The site on this target asks two things of a binder at once. One side is a greasy helical groove, where Ala69, Ala72, Val76 and Ile80 lie with a few polar neighbors such as Gln73. The other is a mixed rim: the acidic loop residue Glu130, the aromatic Phe128, and His152 at the start of another helix. A binder has to fill the groove with nonpolar bulk and still answer the charge at the rim.

The target is a DUF2058 family protein from a Pseudomonadota bacterium, and the binder is a nanobody. Everything here, poses and verdicts alike, was computed from predicted structures; nothing was measured. Residues are numbered sequentially along each chain as shown, not by an antibody scheme.

Target sequence: MNLRDQLIKSGLATKEQAKRAERTLTKTQHQKSLEARQKKSDAALAEAEEKARLENELDEKHAEAKTKARDAQLIVQRTIDILTRGALNDPKAKDSYFFSMPDGQIAKIQVNEWQTMQLAAGHLAIAFLEGETQFVLISVENAEKVMQYHPHAIVCLHRPGKP

Starting nanobody: QVKLEESGGGLVQAGGSLRLSCAASERTVSRYQMAWFRQAPGAEREFVAVIGGSGGRTYYADSVKGRFTISRDNAKVTVYLQMNNLKREDTAVYFCAVSRYRIINPPEELFDYWGQGTQVTVSS

The two are predicted to dock like this:
Amino acid sequence: MNLRDQLIKSGLATKEQAKRAERTLTKTQHQKSLEARQKKSDAALAEAEEKARLENELDEKHAEAKTKARDAQLIVQRTIDILTRGALNDPKAKDSYFFSMPDGQIAKIQVNEWQTMQLAAGHLAIAFLEGETQFVLISVENAEKVMQYHPHAIVCLHRPGKP
Amino acid sequence: QVKLEESGGGLVQAGGSLRLSCAASERTVSRYQMAWFRQAPGAEREFVAVIGGSGGRTYYADSVKGRFTISRDNAKVTVYLQMNNLKREDTAVYFCAVSRYRIINPPEELFDYWGQGTQVTVSS
Repeated sequence: MNLRDQLIKSGLATKEQAKRAERTLTKTQHQKSLEARQKKSDAALAEAEEKARLENELDEKHAEAKTKARDAQLIVQRTIDILTRGALNDPKAKDSYFFSMPDGQIAKIQVNEWQTMQLAAGHLAIAFLEGETQFVLISVENAEKVMQYHPHAIVCLHRPGKP
Repeated sequence: QVKLEESGGGLVQAGGSLRLSCAASERTVSRYQMAWFRQAPGAEREFVAVIGGSGGRTYYADSVKGRFTISRDNAKVTVYLQMNNLKREDTAVYFCAVSRYRIINPPEELFDYWGQGTQVTVSS
């Protein structure tokens, strides 16, 4: 048995090994504590980033919805303008023109003789605005503009030569 | 400030019927379009039916035409959806909505007021 082995059995070598083991354990515990604090800080940062991401996603959805609503309002206003400014109704008209609504109900509009012929020929169309008590007579050209976005506003348009 | 409250949802077997109701808090709603939309899980909300003001015109999505009937009672400021011959694909949350715009059946973005929704579940 060499001197080094005897010193290991003595208190001196064992004492040095014990001190080094204690220092190593203390450093490992300190490193684990720092790593745990880092993980906690990283988790808090990740949570904050996710919250910010979700808030930004909600803001983008709000902005998109506002844009869609504004665009839809402009299109609706254009249609209302076409129907009101393009109205061809004759206030002196005495004839009733009867037509089938898309739902099958029979309705009527007051027209003059020329307008009766133009309706039958497909040169005029009949439109309806919600809240109105009377139908609106318009040109087929204006009816086609309206039907691009609001086909249900047109309630009568004849297509001569079709069954 | 218009509040819409849906009721009448529930569980029903395929081929069965349900009647949904939506009551509005303001009498002014009697002049406006009222509609039903629905949203199935994982799907976008879709149009079901609309009725114009003052007992006006009705329009339906093709998928429900002939099976569903929209109606209104202006004295109670209430819209109804009678759903007959229910199918599994009709399973959704049904929303009542109101639009003040004068063009019938405007896009969804022009419905100003919405209810909280009522669940309809159709079992096979």

In the starting model, the third binding loop (CDR3) did most of the work. Binder Tyr101, Ile103 and Leu110 lay along the groove, while binder Arg102 reached Glu130 and Glu132. CDR2 added contacts near target His152. Each step below changed the current lead, and a mutation was carried forward only if the prediction improved.

## Step 1: Y101L

This mutation swapped the binder's Tyr101, in CDR3, for leucine. Against the target, Y101L was predicted to make for a much worse binder. Tyr101 had hydrogen-bonded to target Gln73 and rested against Gln73 and Val76. The leucine version gave no reliable pose, so its contacts can't be read. A likely reason is that leucine has no hydroxyl to offer a polar neighbor like Gln73. The starting design remained the lead.

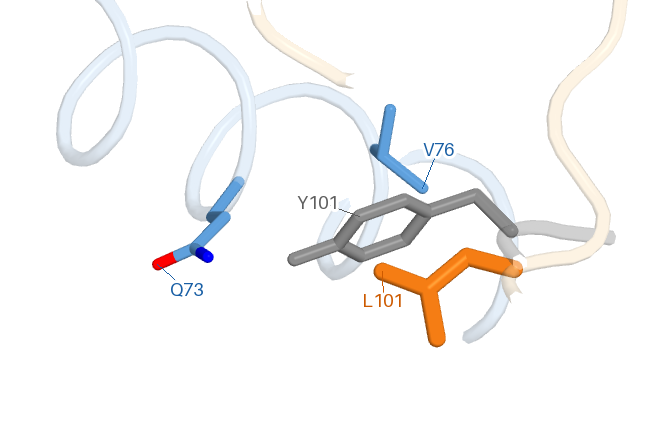
Y101L near target Gln73 and Val76, with the old side chain in gray, the new one in orange and the target in blue, laid onto the earlier design's pose. Only one of the repeated predictions is pictured each time, with dashes for its possible hydrogen bonds; some don't hold up in repeat predictions, and the text doesn't count them.

## Step 2: G52R

Here the binder's Gly52, in CDR2, became arginine. The interface with the target after G52R was predicted to be far less stable. Glycine had only grazed target Glu130. An arginine might seem a natural partner for that acid, yet the model could not place the complex with confidence. Perhaps the long side chain was simply too big for the spot. The lead did not change.

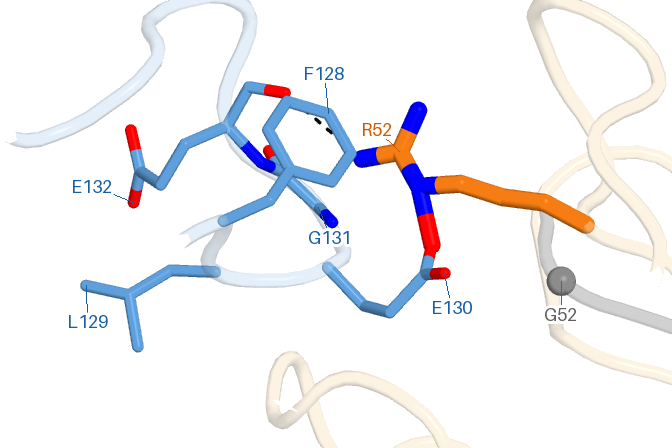
G52R beside target residues Phe128 to Glu132.

## Step 3: G52T

The same glycine was next changed to threonine. G52T left the binder's predicted hold on the target tighter than the lead's. Thr52 now touched target Phe128, and the backbone of binder Ser54 gained a hydrogen bond to Glu130. In exchange, binder Arg57 lost its hydrogen bond to the backbone of His152, and binder Ile104 lost its contact with Glu130. Threonine is small and partly nonpolar, which plausibly suits a place beside an aromatic ring. G52T was carried forward.

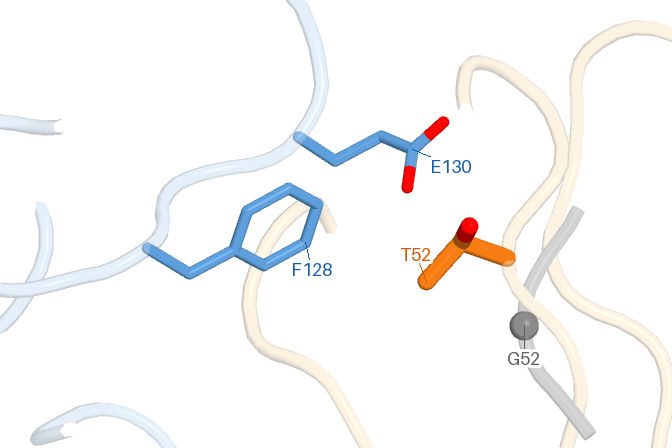
G52T beside target Phe128 and Glu130.

## Step 4: T52I + Y101F + R102Q

Three mutations came together: Thr52 to isoleucine in CDR2, and Tyr101 to phenylalanine and Arg102 to glutamine in CDR3. Bottom line on the trio: much poorer predicted binding. In the lead, Thr52 met Phe128, Tyr101 met Gln73 and Val76, and Arg102 formed a salt bridge with Glu132 as well as several contacts with Glu130. No trustworthy pose came back for the triple mutant. Glutamine carries no charge to offer those acids, but the step can't say which change did the harm. The lead stayed put.

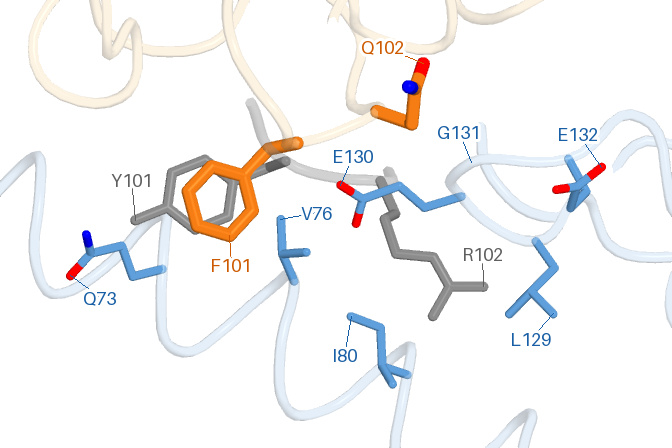
Y101F and R102Q near target Gln73, Val76, Ile80 and Glu130.

## Step 5: R102G

This time the binder's Arg102 alone was changed, to glycine. Against the target, R102G was predicted to make for a much worse binder. The arginine had lain against target Leu129 and Glu130, hydrogen-bonded to the Glu130 backbone and paired with Glu132. With glycine, the predicted pose was too uncertain to interpret. The likely cost is the whole charged side chain, lost opposite two acids. The lead kept its arginine.

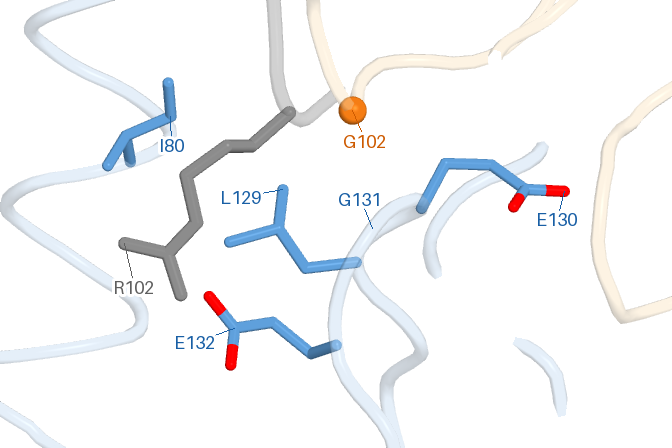
R102G beside target Leu129, Glu130 and Glu132.

## Step 6: Y59R

The binder's Tyr59, in CDR2, became arginine. The interface with the target after Y59R was predicted to be less stable. Tyr59 had rested against target His152. Arg59 kept that contact, added one with Pro102 and hydrogen-bonded to the His152 backbone. On paper that is a gain, so the contacts do not explain the result. Tyr59 was retained.

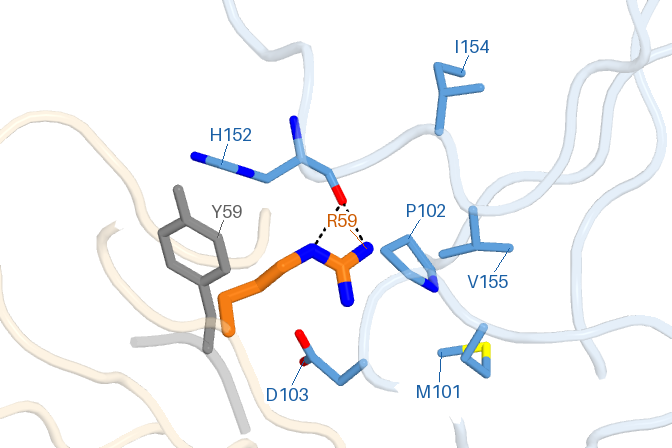
Y59R near target Pro102 and His152.

## Step 7: G56I

The binder's Gly56, also in CDR2, was changed to isoleucine. G56I left the binder's predicted hold on the target tighter than before. Glycine had made no steady contact, whereas Ile56 lay against target Phe128 and Gln134. Binder Arg57 regained its hydrogen bond to the His152 backbone and touched Val155, though Arg102 lost its salt bridge with Glu132. The plausible reason is added nonpolar surface next to an aromatic residue. G56I joined the lead.

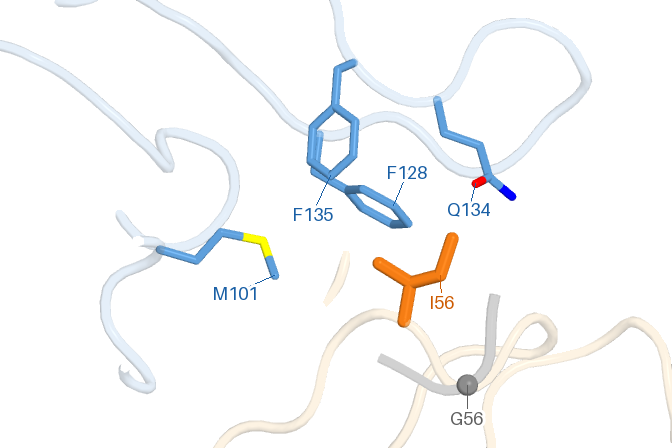
G56I near target Phe128 and Gln134.

## Step 8: I104P + N105V + P106L

Three neighbors in CDR3 changed at once: Ile104 to proline, Asn105 to valine and Pro106 to leucine. Bottom line on the trio: improved binding, as predicted. Contact with target His152 passed from residue 104 to Leu106, while Pro104 turned up against Phe128. Val105 only brushed Val76. Elsewhere, binder Ile56 reached Met101, Tyr101 reached Ile80 and Ile103 reached Ala153, while Tyr59 lost a hydrogen bond to His152, Tyr101 its contact with Gln73 and Arg57 its contact with Met101. The set may have helped by putting more nonpolar surface at the rim, but the credit can't be divided. All three were carried forward.

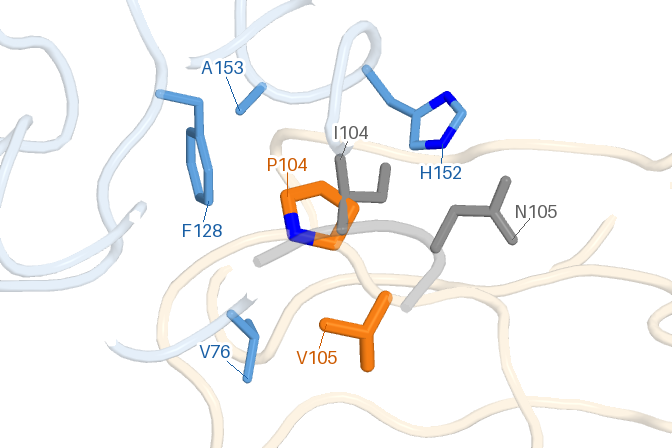
I104P and N105V near target Val76, Phe128 and His152.

## Step 9: T58D + Y101F + R102G

This set combined Thr58 to aspartate in CDR2 with Tyr101 to phenylalanine and Arg102 to glycine in CDR3. Against the target, the trio was predicted to make for a worse binder. Asp58 sat close to target Asp103, and like charges repel. Phe101 still touched Val76 and regained Gln73, but lost Ile80. Gly102 kept only a backbone-to-backbone hydrogen bond with Glu130. Binder Arg31 formed a new salt bridge with Glu130, which evidently did not make up the difference. The blame can't be assigned to one mutation, and the lead held.

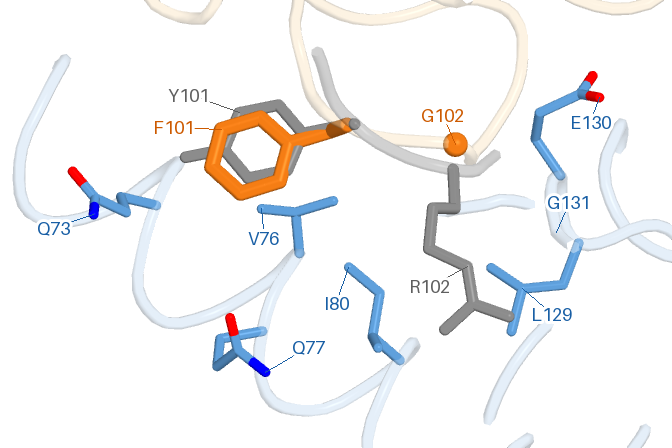
Y101F and R102G near target Gln73, Val76, Ile80 and Glu130.

## Step 10: R102K + I103T + V105I

Three CDR3 residues changed: Arg102 to lysine, Ile103 to threonine and Val105 to isoleucine. The interface with the target after this set was predicted to be far less stable. Lys102 kept the positive charge but lost the contact with Leu129 and the side-chain hydrogen bond to the Glu130 backbone. Thr103 kept only His150, where Ile103 had also touched Val76, Thr79, Ile80 and Ala153. Ile105 merely grazed His150. Threonine's smaller, more polar side chain probably fills the groove less well, though the changes were never separated. None was kept.

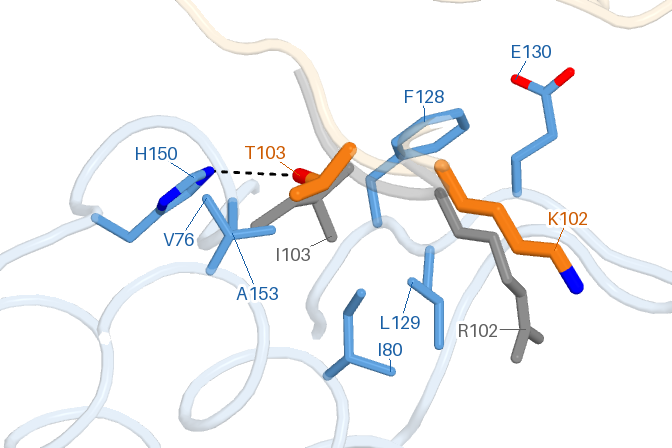
R102K and I103T near target Val76, Ile80, Glu130 and His150.

## Step 11: R102H

Arg102 alone was swapped for histidine. R102H left the binder's predicted hold on the target looser than the lead's. His102 still touched Glu130, but both hydrogen bonds there and the contact with Leu129 were gone. Histidine is shorter and mostly uncharged at neutral pH, so it is probably a weaker partner for an acid. Arginine stayed.

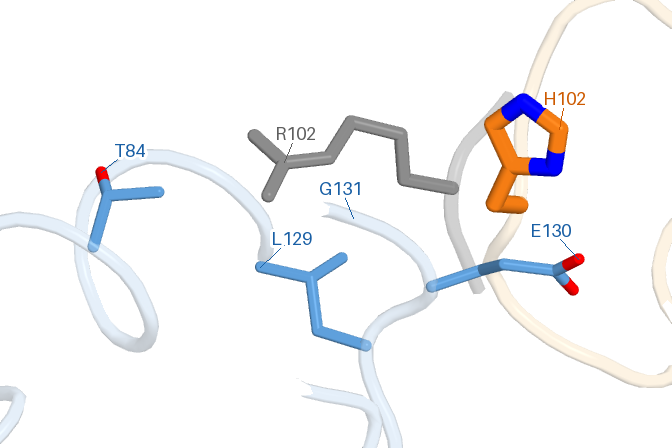
R102H beside target Leu129 and Glu130.

## Step 12: R57S + I103W + E109I

This set changed Arg57 to serine in CDR2, and Ile103 to tryptophan and Glu109 to isoleucine in CDR3. Bottom line on the trio: much poorer predicted binding. Ser57 only brushed Met101 and Phe128. Trp103 gained Leu129 but lost Val76 and Ala153. Ile109 kept Ala69 but could not form the salt bridge that Glu109 had made with target Lys68. Binder Leu110 also lost Gln73 and Val76. Which change mattered most is unknown, and the lead was unchanged.

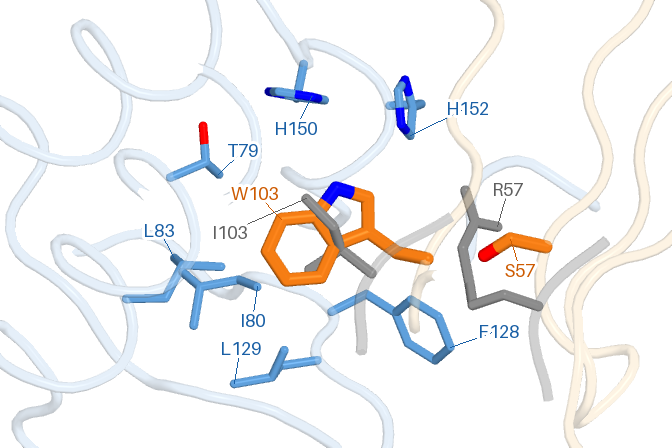
R57S and I103W near target Ile80, Phe128, Leu129 and His150.

## Step 13: P104R

The binder's Pro104, introduced in step 8, was changed to arginine. Against the target, P104R was predicted to make for a much worse binder. Proline had rested against Phe128; the arginine version yielded no dependable pose. A long, charged side chain is plausibly a poor replacement for a compact nonpolar one here. Proline remained.

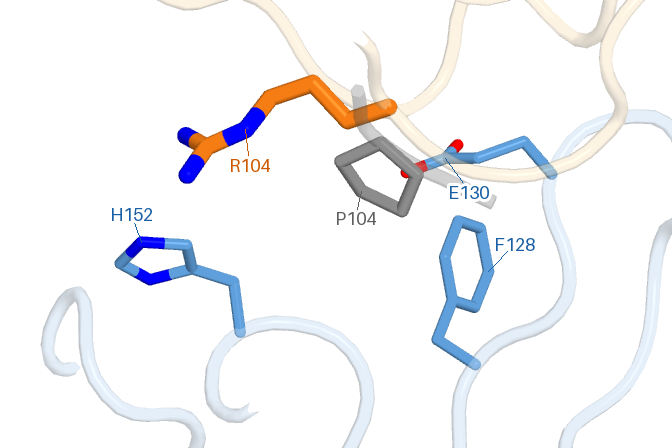
P104R near target Phe128, Glu130 and His152.

## Step 14: G53L + R102L + L110P

Gly53 in CDR2 became leucine, while in CDR3 Arg102 became leucine and Leu110 became proline. The interface with the target after these three was predicted to be far less stable. The backbone hydrogen bond from residue 53 to Glu130 gave way to side-chain contact. Leu102 still touched Glu130 but had no charge to offer it. Pro110 met only Ala69, where Leu110 had reached Ala72, Gln73 and Val76. The three effects can't be untangled, and the lead carried on as it was.

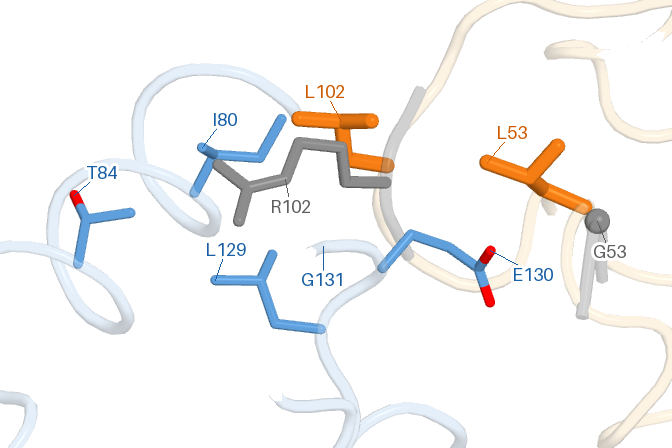
G53L and R102L near target Leu129 and Glu130.

## Step 15: L106R

The binder's Leu106, another step 8 arrival, was changed to arginine. L106R left the binder's predicted hold on the target much looser than the lead's. Leucine had lain against His152, and with arginine the model found no pose worth trusting. Trading a nonpolar side chain for a charged one is the likely problem. Leucine stayed.

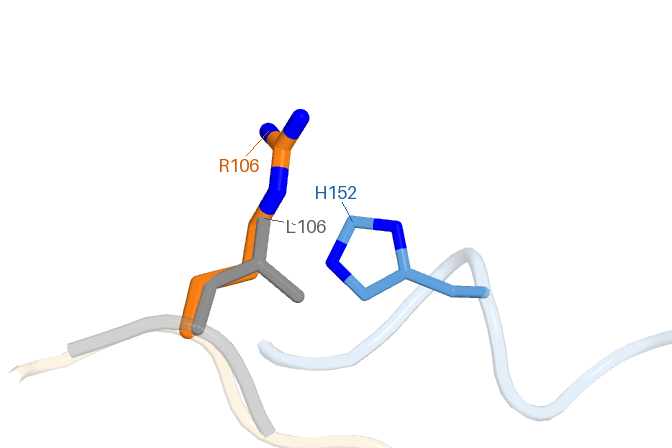
L106R near target His152, laid onto the earlier design's pose.

## Step 16: L110P

Leu110 to proline was now tried alone. Bottom line on L110P: poorer predicted binding. Pro110 touched Ala69 and Ala72 but no longer reached Gln73 or Val76. Binder Pro104 gained His152 and Ala153, and Glu109 gained a hydrogen bond to His150, without rescuing the prediction. Proline's smaller side chain probably covers less of the groove. Leu110 was kept.

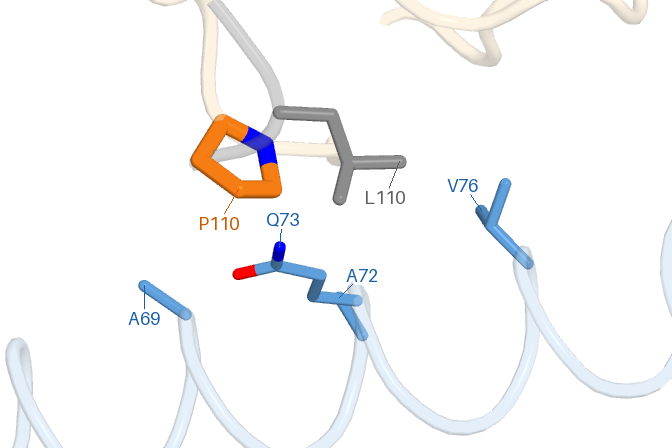
L110P near target Ala69, Ala72, Gln73 and Val76.

## Step 17: R57I

Finally, Arg57 in CDR2 became isoleucine. Against the target, R57I was predicted to make for an essentially unchanged binder. Ile57 kept the contact with Phe128 but gave up Val155 and the hydrogen bond to the His152 backbone. Nonpolar contact with Phe128 may offset what was lost. With no gain predicted, the lead kept Arg57.

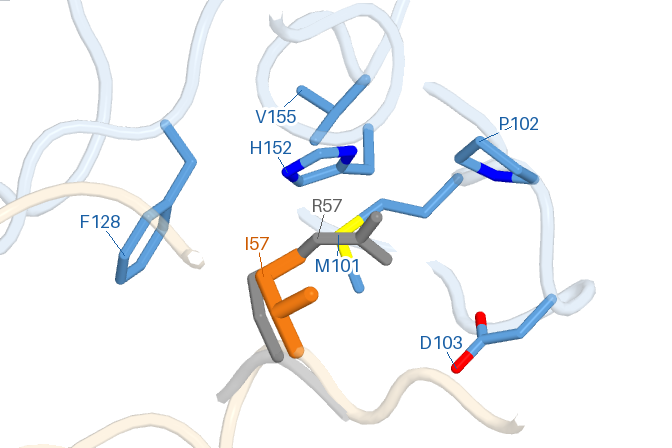
R57I near target Phe128, His152 and Val155.

## The overall best

The best design was the lead from step 8: the starting nanobody plus G52T, G56I, I104P, N105V and P106L. It was predicted to bind far better than the start, with a confidently modelled interface.

Final nanobody: QVKLEESGGGLVQAGGSLRLSCAASERTVSRYQMAWFRQAPGAEREFVAVITGSGIRTYYADSVKGRFTISRDNAKVTVYLQMNNLKREDTAVYFCAVSRYRIPVLPEELFDYWGQGTQVTVSS

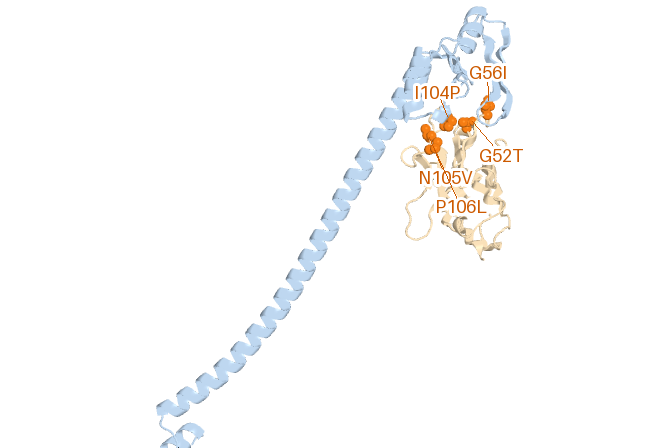
The whole complex, with the target in pale blue, the binder in pale orange and the side chains that differ from the start as orange spheres.

## What this target wants from a binder

The predictions favor a nonpolar CDR3 edge along the helical groove. Leu110 suits it better than proline, and Tyr101 better than leucine; phenylalanine at 101 was never tested alone. Ile103 appears well matched to Val76, Ile80 and their neighbors, though its replacements always came with other changes.

Opposite Glu130, they favor arginine at position 102. Glycine and histidine each lost ground alone, and glutamine, lysine and leucine did so in company.

Around Phe128 and His152, they favor modest nonpolar or partly nonpolar side chains: Thr52, Ile56, Pro104 and Leu106, the last two supported only as part of a set. Tyr59 is better left alone, while position 57 seems to accept either arginine or isoleucine.

The clearest thing to avoid is extra arginine at the rim: at 52, 59, 104 and 106, each tried alone, it was predicted to hurt. More tentatively, keep acids away from target Asp103 and keep Glu109 facing Lys68, since both lessons come from combined changes.